# Designing a minibinder for a bacterial Pleckstrin homology domain-containing protein

The target is a Pleckstrin homology domain-containing protein from Bacillota.

Target sequence: MIDFKDSRFIITDKKSNTNVHKNIQAMLNDEERVVEFYVSEKFPVPSEILFTTKRIIICTYEDPELPIFSFLPYSKFIAFSVKNFNQDELENELELYSYYINKMSFEFPGRYDLSLIAKLIGNAIG

Starting binder sequence: LSKHEREVIEAAADLKAAAQNVENAGAALELAKELVEEGATPSSLSQLEERIDNFEEAIRNKEEAGQELKRKIGQ

Every structure and outcome here reflects a computer's prediction of the interface, and none comes from a laboratory measurement.

## 1. N21T

In the binder's first helix, N21 hydrogen-bonds to the target's Q25 and the backbone of T18 and V20, and rests against T18. What happens with threonine here?

The variant is predicted to bind more weakly than its parent, the starting sequence. T21 keeps only the T18 packing, and the binder's N24 and R51 also lose contacts. Threonine is polar, but probably too short to reach the loop's backbone.

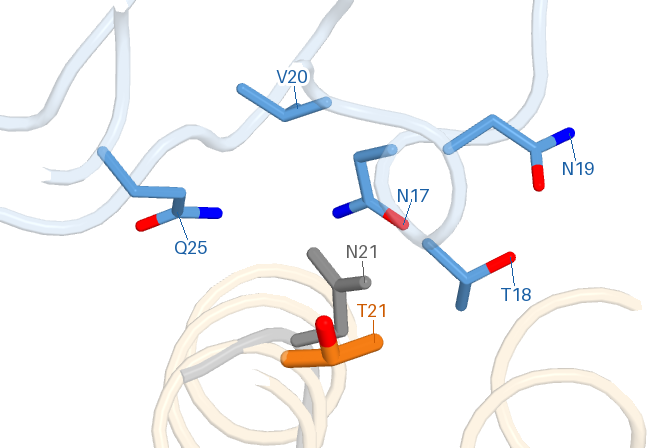
N21T beside the target's N17, T18, N19, V20 and Q25, with the old side chain gray, the new one orange and target residues blue. Only one of the repeated predictions is pictured each time, with dashes for its possible hydrogen bonds; the text goes by what most predictions agree on, which may be fewer bonds.

## 2. A17N

The binder's A17, in the first helix, lies against the target's K22. How does asparagine compare?

Predicted affinity rises, and A17N joins the parent sequence. The asparagine still touches K22 and adds a hydrogen bond to the backbone of the target's V20. Its amide likely engages a part of the loop that alanine's methyl group cannot.

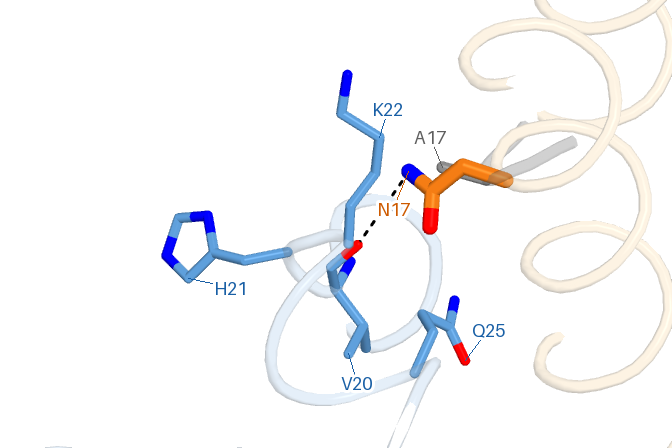
A17N with the target's V20, H21, K22 and Q25.

## 3. L35I

Further along that helix, L35 sits on the target's helical residues S115, L116 and K119. What does its isomer, isoleucine, do?

Predicted affinity holds steady, so the parent sequence stays. I35 covers the same residues, while a hydrogen bond from the binder's Q47 to the target's S115 appears and one from its S43 to D113 disappears. The patch seems tolerant of different hydrocarbon shapes.

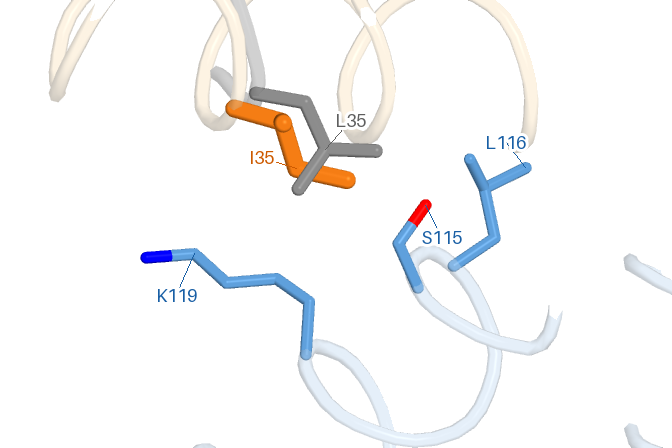
L35I with the target's S115, L116 and K119.

## 4. L31E

The binder's L31, also in the first helix, nestles among the target's V35, L116, K119 and L120. What follows from substituting glutamate?

Predicted affinity falls sharply, and no reliable bound arrangement emerges. Despite the nearby lysine, this site is mostly hydrophobic. Stripping water from a carboxylate to bury it here is probably too costly.

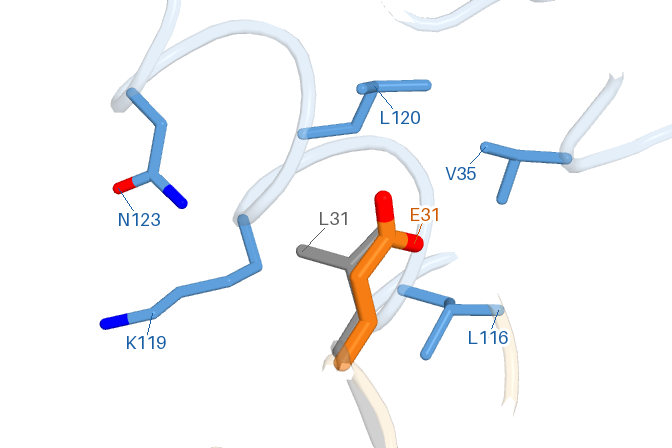
L31E laid onto the earlier design's pose, with the target's V35, L116, K119, L120 and N123.

## 5. E23L

E23, in the binder's first helix, lies along the target's R33 and forms a salt bridge with it. How does leucine fare?

The variant is predicted to bind about as tightly, and the parent sequence stands. L23 touches R33 without the charge pairing. Elsewhere, the binder's E50 gains a salt bridge to the target's K14, and its Q20 leaves Q25. The bridge to R33 appears dispensable.

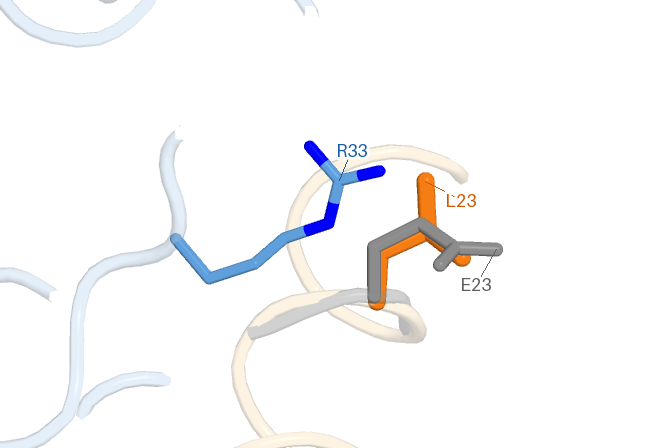
E23L with the target's R33.

## 6. N24L

Next door, the binder's N24 packs against the target's N17 and V34 and hydrogen-bonds to both backbones. Its own backbone also bonds to that N17. What does leucine change?

This variant is predicted to bind far more weakly, and its placement on the target becomes uncertain. Leucine is similar in size but has no amide, so it likely covers backbone groups while leaving them without hydrogen-bond partners.

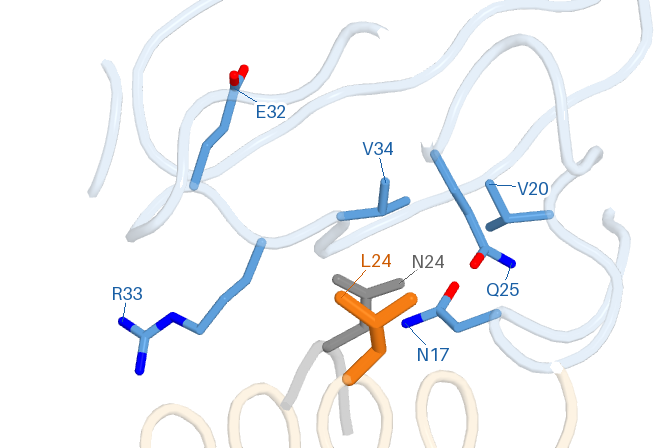
N24L with the target's N17, V20, Q25, E32, R33 and V34.

## 7. A58P

In the binder's second helix, A58 touches the target's loop residue T18. What is the effect of proline?

The variant is predicted to bind more tightly, and A58P is carried forward alongside A17N. P58 meets the same T18, so the contacts do not explain the gain. Proline usually disrupts helices, though here its ring might fit the loop more snugly or favorably alter the helix's shape.

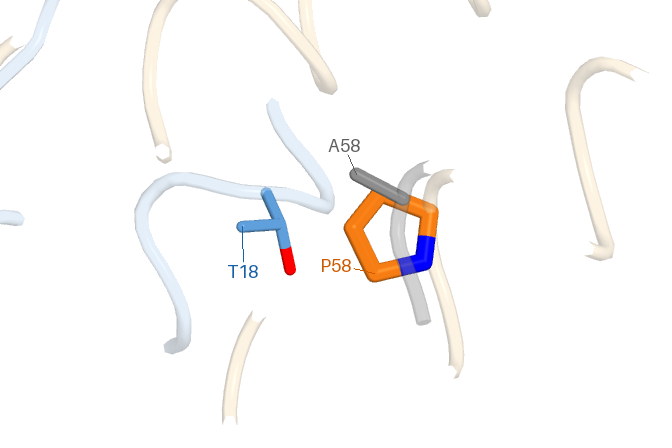
A58P with the target's T18.

## 8. L35K

The binder's L35 still covers the target's S115, L116 and K119. What if it becomes lysine?

Predicted affinity falls steeply, leaving no dependable model of the complex. Unlike isoleucine, lysine brings a positive charge, which would probably sit unfavorably against hydrophobic L116 and be repelled by K119.

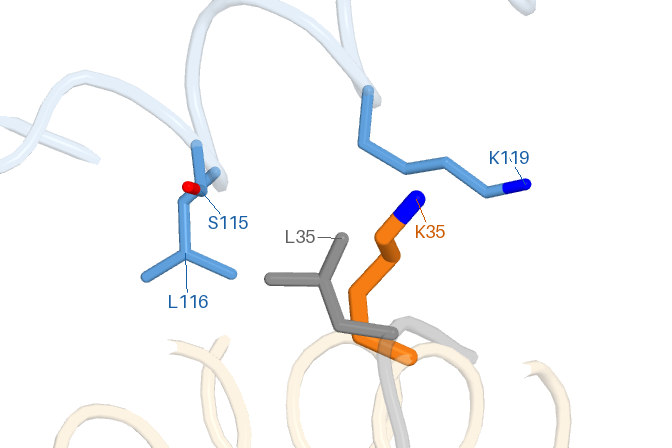
L35K laid onto the earlier design's pose, with the target's S115, L116 and K119.

## 9. E34Q

E34, in the binder's first helix, packs against the target's K119, forms a salt bridge with it and hydrogen-bonds to N123. How does neutral glutamine compare?

Predicted affinity is essentially unchanged, and the parent sequence keeps E34. Q34 gives up the salt bridge but retains the packing and the N123 bond. Length and hydrogen bonding seem to matter more here than charge.

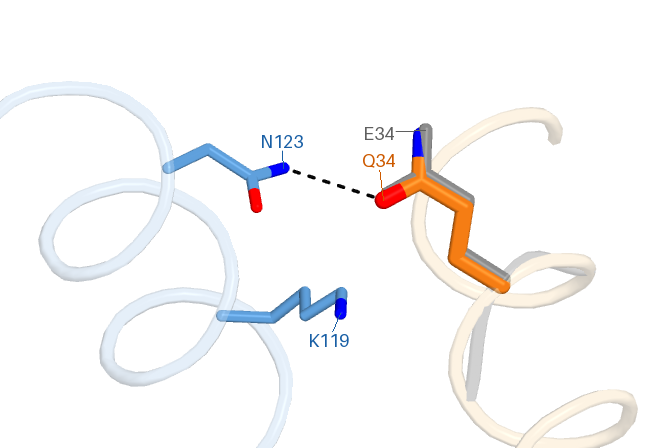
E34Q with the target's K119 and N123.

## 10. R51Y

From the binder's second helix, R51 forms a salt bridge with the target's E36 and touches L116, while lying near the likewise positive K14. What does tyrosine do here?

The result is predicted to bind more weakly. Y51 keeps the L116 contact and hydrogen-bonds to E36, but the binder's E34 loses its bonds to K119 and N123, and its E38 slips off K119. The charge pairing with E36 may outweigh any repulsion from K14, or the ring may shift the binder.

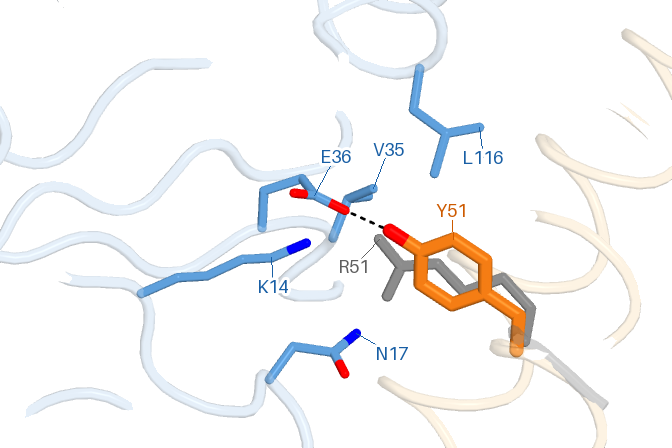
R51Y with the target's K14, N17, V35, E36 and L116.

## 11. E23G

The binder's E23 both touches and pairs in charge with the target's R33. What happens when glycine removes the side chain?

Predicted affinity stays about level, and the parent sequence is retained. G23 only grazes R33. Together with the leucine variant, this suggests that neither charge nor packing at this position contributes much.

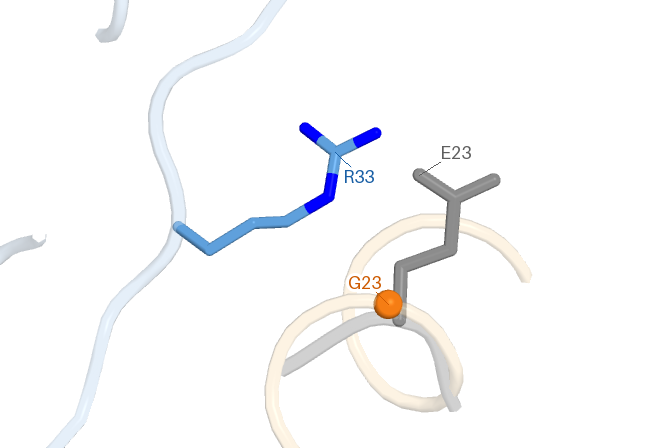
E23G with the target's R33.

## 12. L31F

In the current parent sequence, L31 rests on the target's V35 and L120. How does phenylalanine fare?

Predicted affinity falls, though less than with glutamate. F31 touches both residues and L116 as well, so the contacts alone do not account for the loss. A rigid aromatic ring may fit this hydrophobic site less comfortably than leucine.

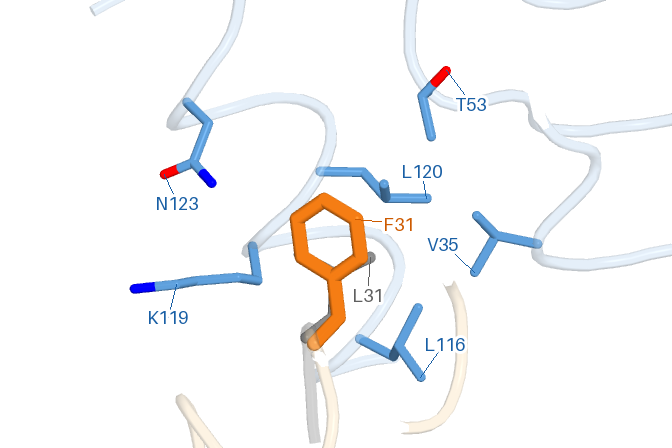
L31F with the target's V35, T53, L116, K119, L120 and N123.

## 13. N24M

The binder's N24 hydrogen-bonds to the backbone of the target's N17 and V34 and packs against both. What does flexible methionine change?

The variant is predicted to bind much more weakly, with no trustworthy bound structure. Flexibility apparently cannot replace hydrogen bonding, since methionine, like leucine, lacks the amide that links these two target loops.

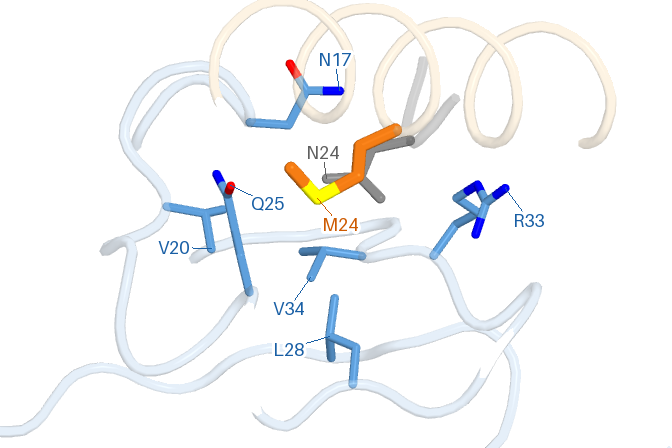
N24M with the target's N17, V20, Q25, L28, R33 and V34.

## 14. A27D

A27, in the binder's first helix, sits against the target's R33. What is the effect of aspartate?

There is a large fall in predicted affinity. D27 touches R33 but forms no salt bridge. The binder's L31 gains contact with the target's K119, while its E34 loses N123 and its E38 loses packing on K119. An unpaired charge in close quarters may displace the helix.

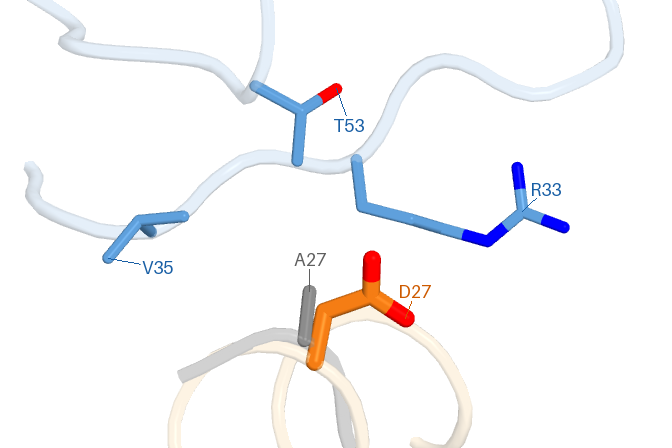
A27D with the target's R33, V35 and T53.

## 15. N21Q

The binder's N21 now touches the target's T18 and N19, and hydrogen-bonds to Q25 and the backbone of T18 and V20. What does glutamine, one carbon longer, do?

Predicted affinity rises, so N21Q joins A17N and A58P in the parent sequence. Q21 packs against T18, N19, V20 and Q25, and bonds to the backbone of N19 and V20. The longer amide probably fits this loop more fully.

The surroundings adjust too. The binder's N54 gains a hydrogen bond to the target's N17, and its L31 reaches K119. Meanwhile, the binder's own N17 loses K22 and Q25, and its Q20 leaves Q25.

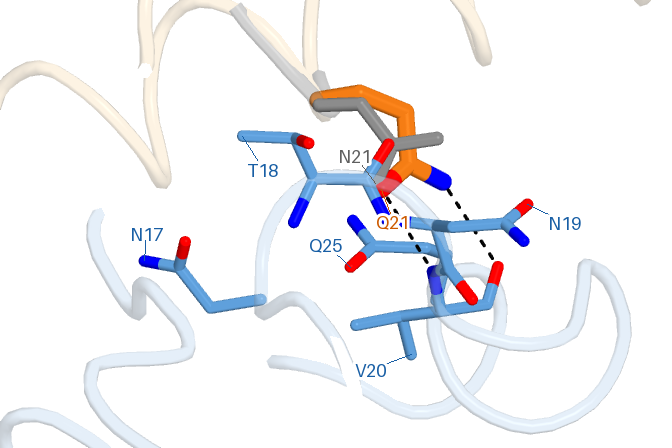
N21Q with the target's N17, T18, N19, V20 and Q25.

## 16. E34H

The binder's E34 now lies along the target's K119 and hydrogen-bonds to N123. How does histidine compare?

This variant is predicted to bind more weakly. H34 merely brushes K119 and misses N123, and the binder's E38 also stops packing against K119. The ring likely lacks the flexible reach that glutamate and glutamine share.

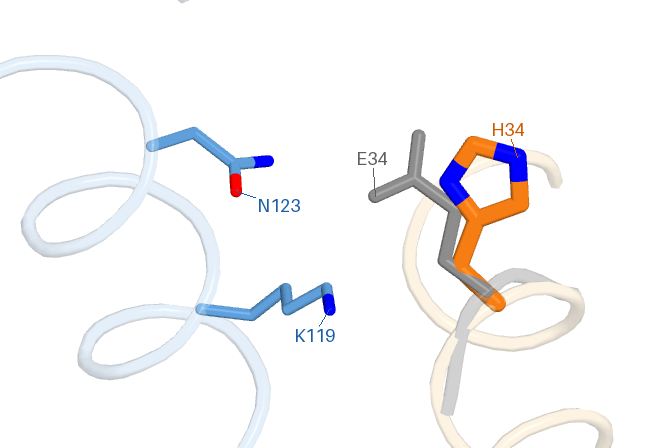
E34H with the target's K119 and N123.

## 17. A28I

A28, in the binder's first helix, makes only faint contact with the target's N17, V35 and L116. What happens with the larger isoleucine?

Predicted affinity falls dramatically, and the binder has no convincing position on the target. Faint contact need not mean spare room. Alanine probably lets the helix lie close, whereas a branched side chain would push it away.

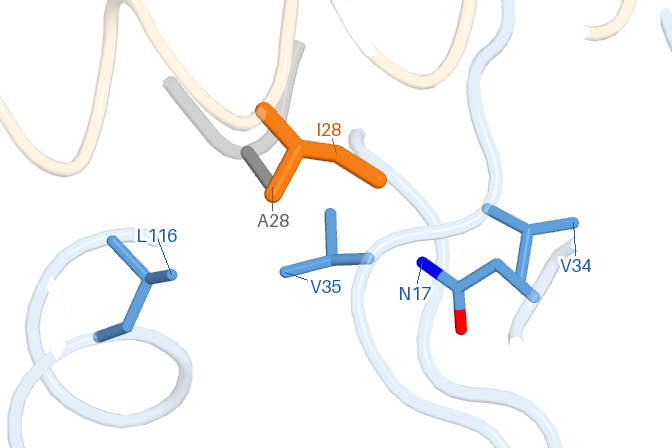
A28I with the target's N17, V34, V35 and L116.

## 18. L35M

The binder's L35 remains on the target's S115, L116 and K119. What does methionine do there?

Predicted affinity shows no real change, and leucine stays. M35 touches the same residues, although the binder's E38 no longer packs against K119. Taken with isoleucine and lysine, this points to a need for hydrophobic character more than a particular shape.

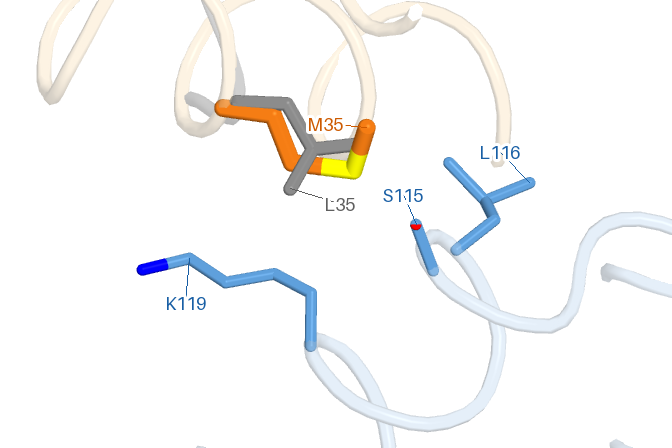
L35M with the target's S115, L116 and K119.

## 19. E50F

E50, in the binder's second helix, only skims the target's K14. How does phenylalanine fare?

The variant is predicted to bind about as tightly, so the parent sequence stands. F50 makes no consistent target contact, while the binder's Q47 trades a hydrogen bond to D113 for packing against L116. Position 50 appears peripheral.

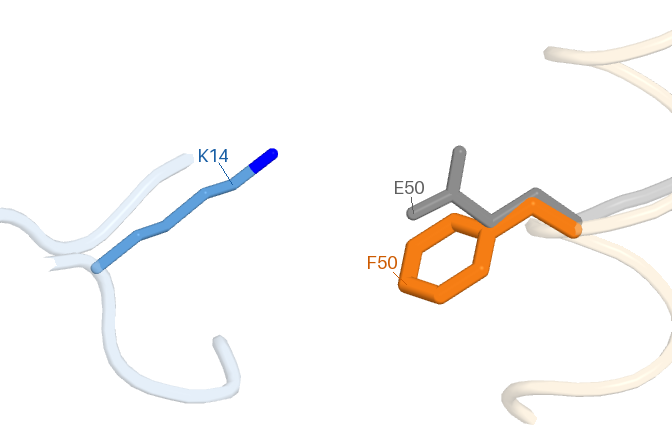
E50F with the target's K14.

## The resulting design

The best design carries A17N, N21Q and A58P. It has a confidently modelled interface and is predicted to bind far more tightly than the starting sequence.

Final binder sequence: LSKHEREVIEAAADLKNAAQQVENAGAALELAKELVEEGATPSSLSQLEERIDNFEEPIRNKEEAGQELKRKIGQ

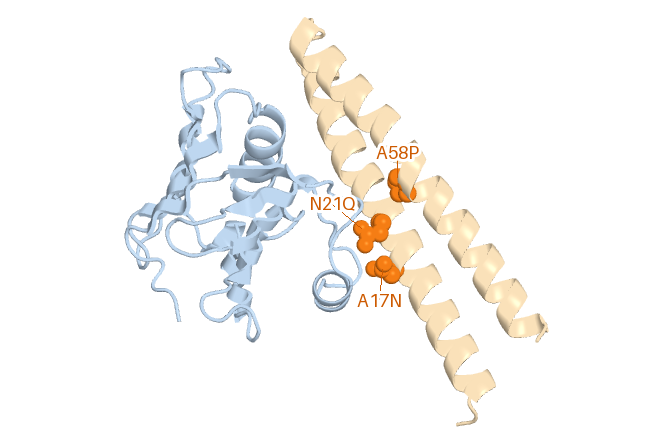
The final complex, with the target pale blue, the binder pale orange and side chains that differ from the start as orange spheres.

## What this target wants

The predictions favor amides facing the target's exposed loop backbone. At binder position 24, asparagine links the target's N17 and V34, and both hydrophobic replacements are very costly. At 21, glutamine is preferred to asparagine, and asparagine to threonine. Asparagine at 17 and proline at 58 also raise predicted affinity, although the former's contacts fade in the final model and the latter's benefit is unexplained.

Against the target's V35, L116 and L120 patch, the models favor aliphatic side chains: leucine at binder position 31, and leucine, isoleucine or methionine at 35. They disfavor glutamate or phenylalanine at 31 and lysine at 35. Alanine suits 27 and 28, where aspartate and isoleucine, respectively, sharply lower predicted affinity.

Around this core, the predictions prefer glutamate or glutamine to histidine at binder position 34, reaching the target's N123, and arginine to tyrosine at 51, pairing with the target's E36. Binder positions 23 and 50 appear forgiving.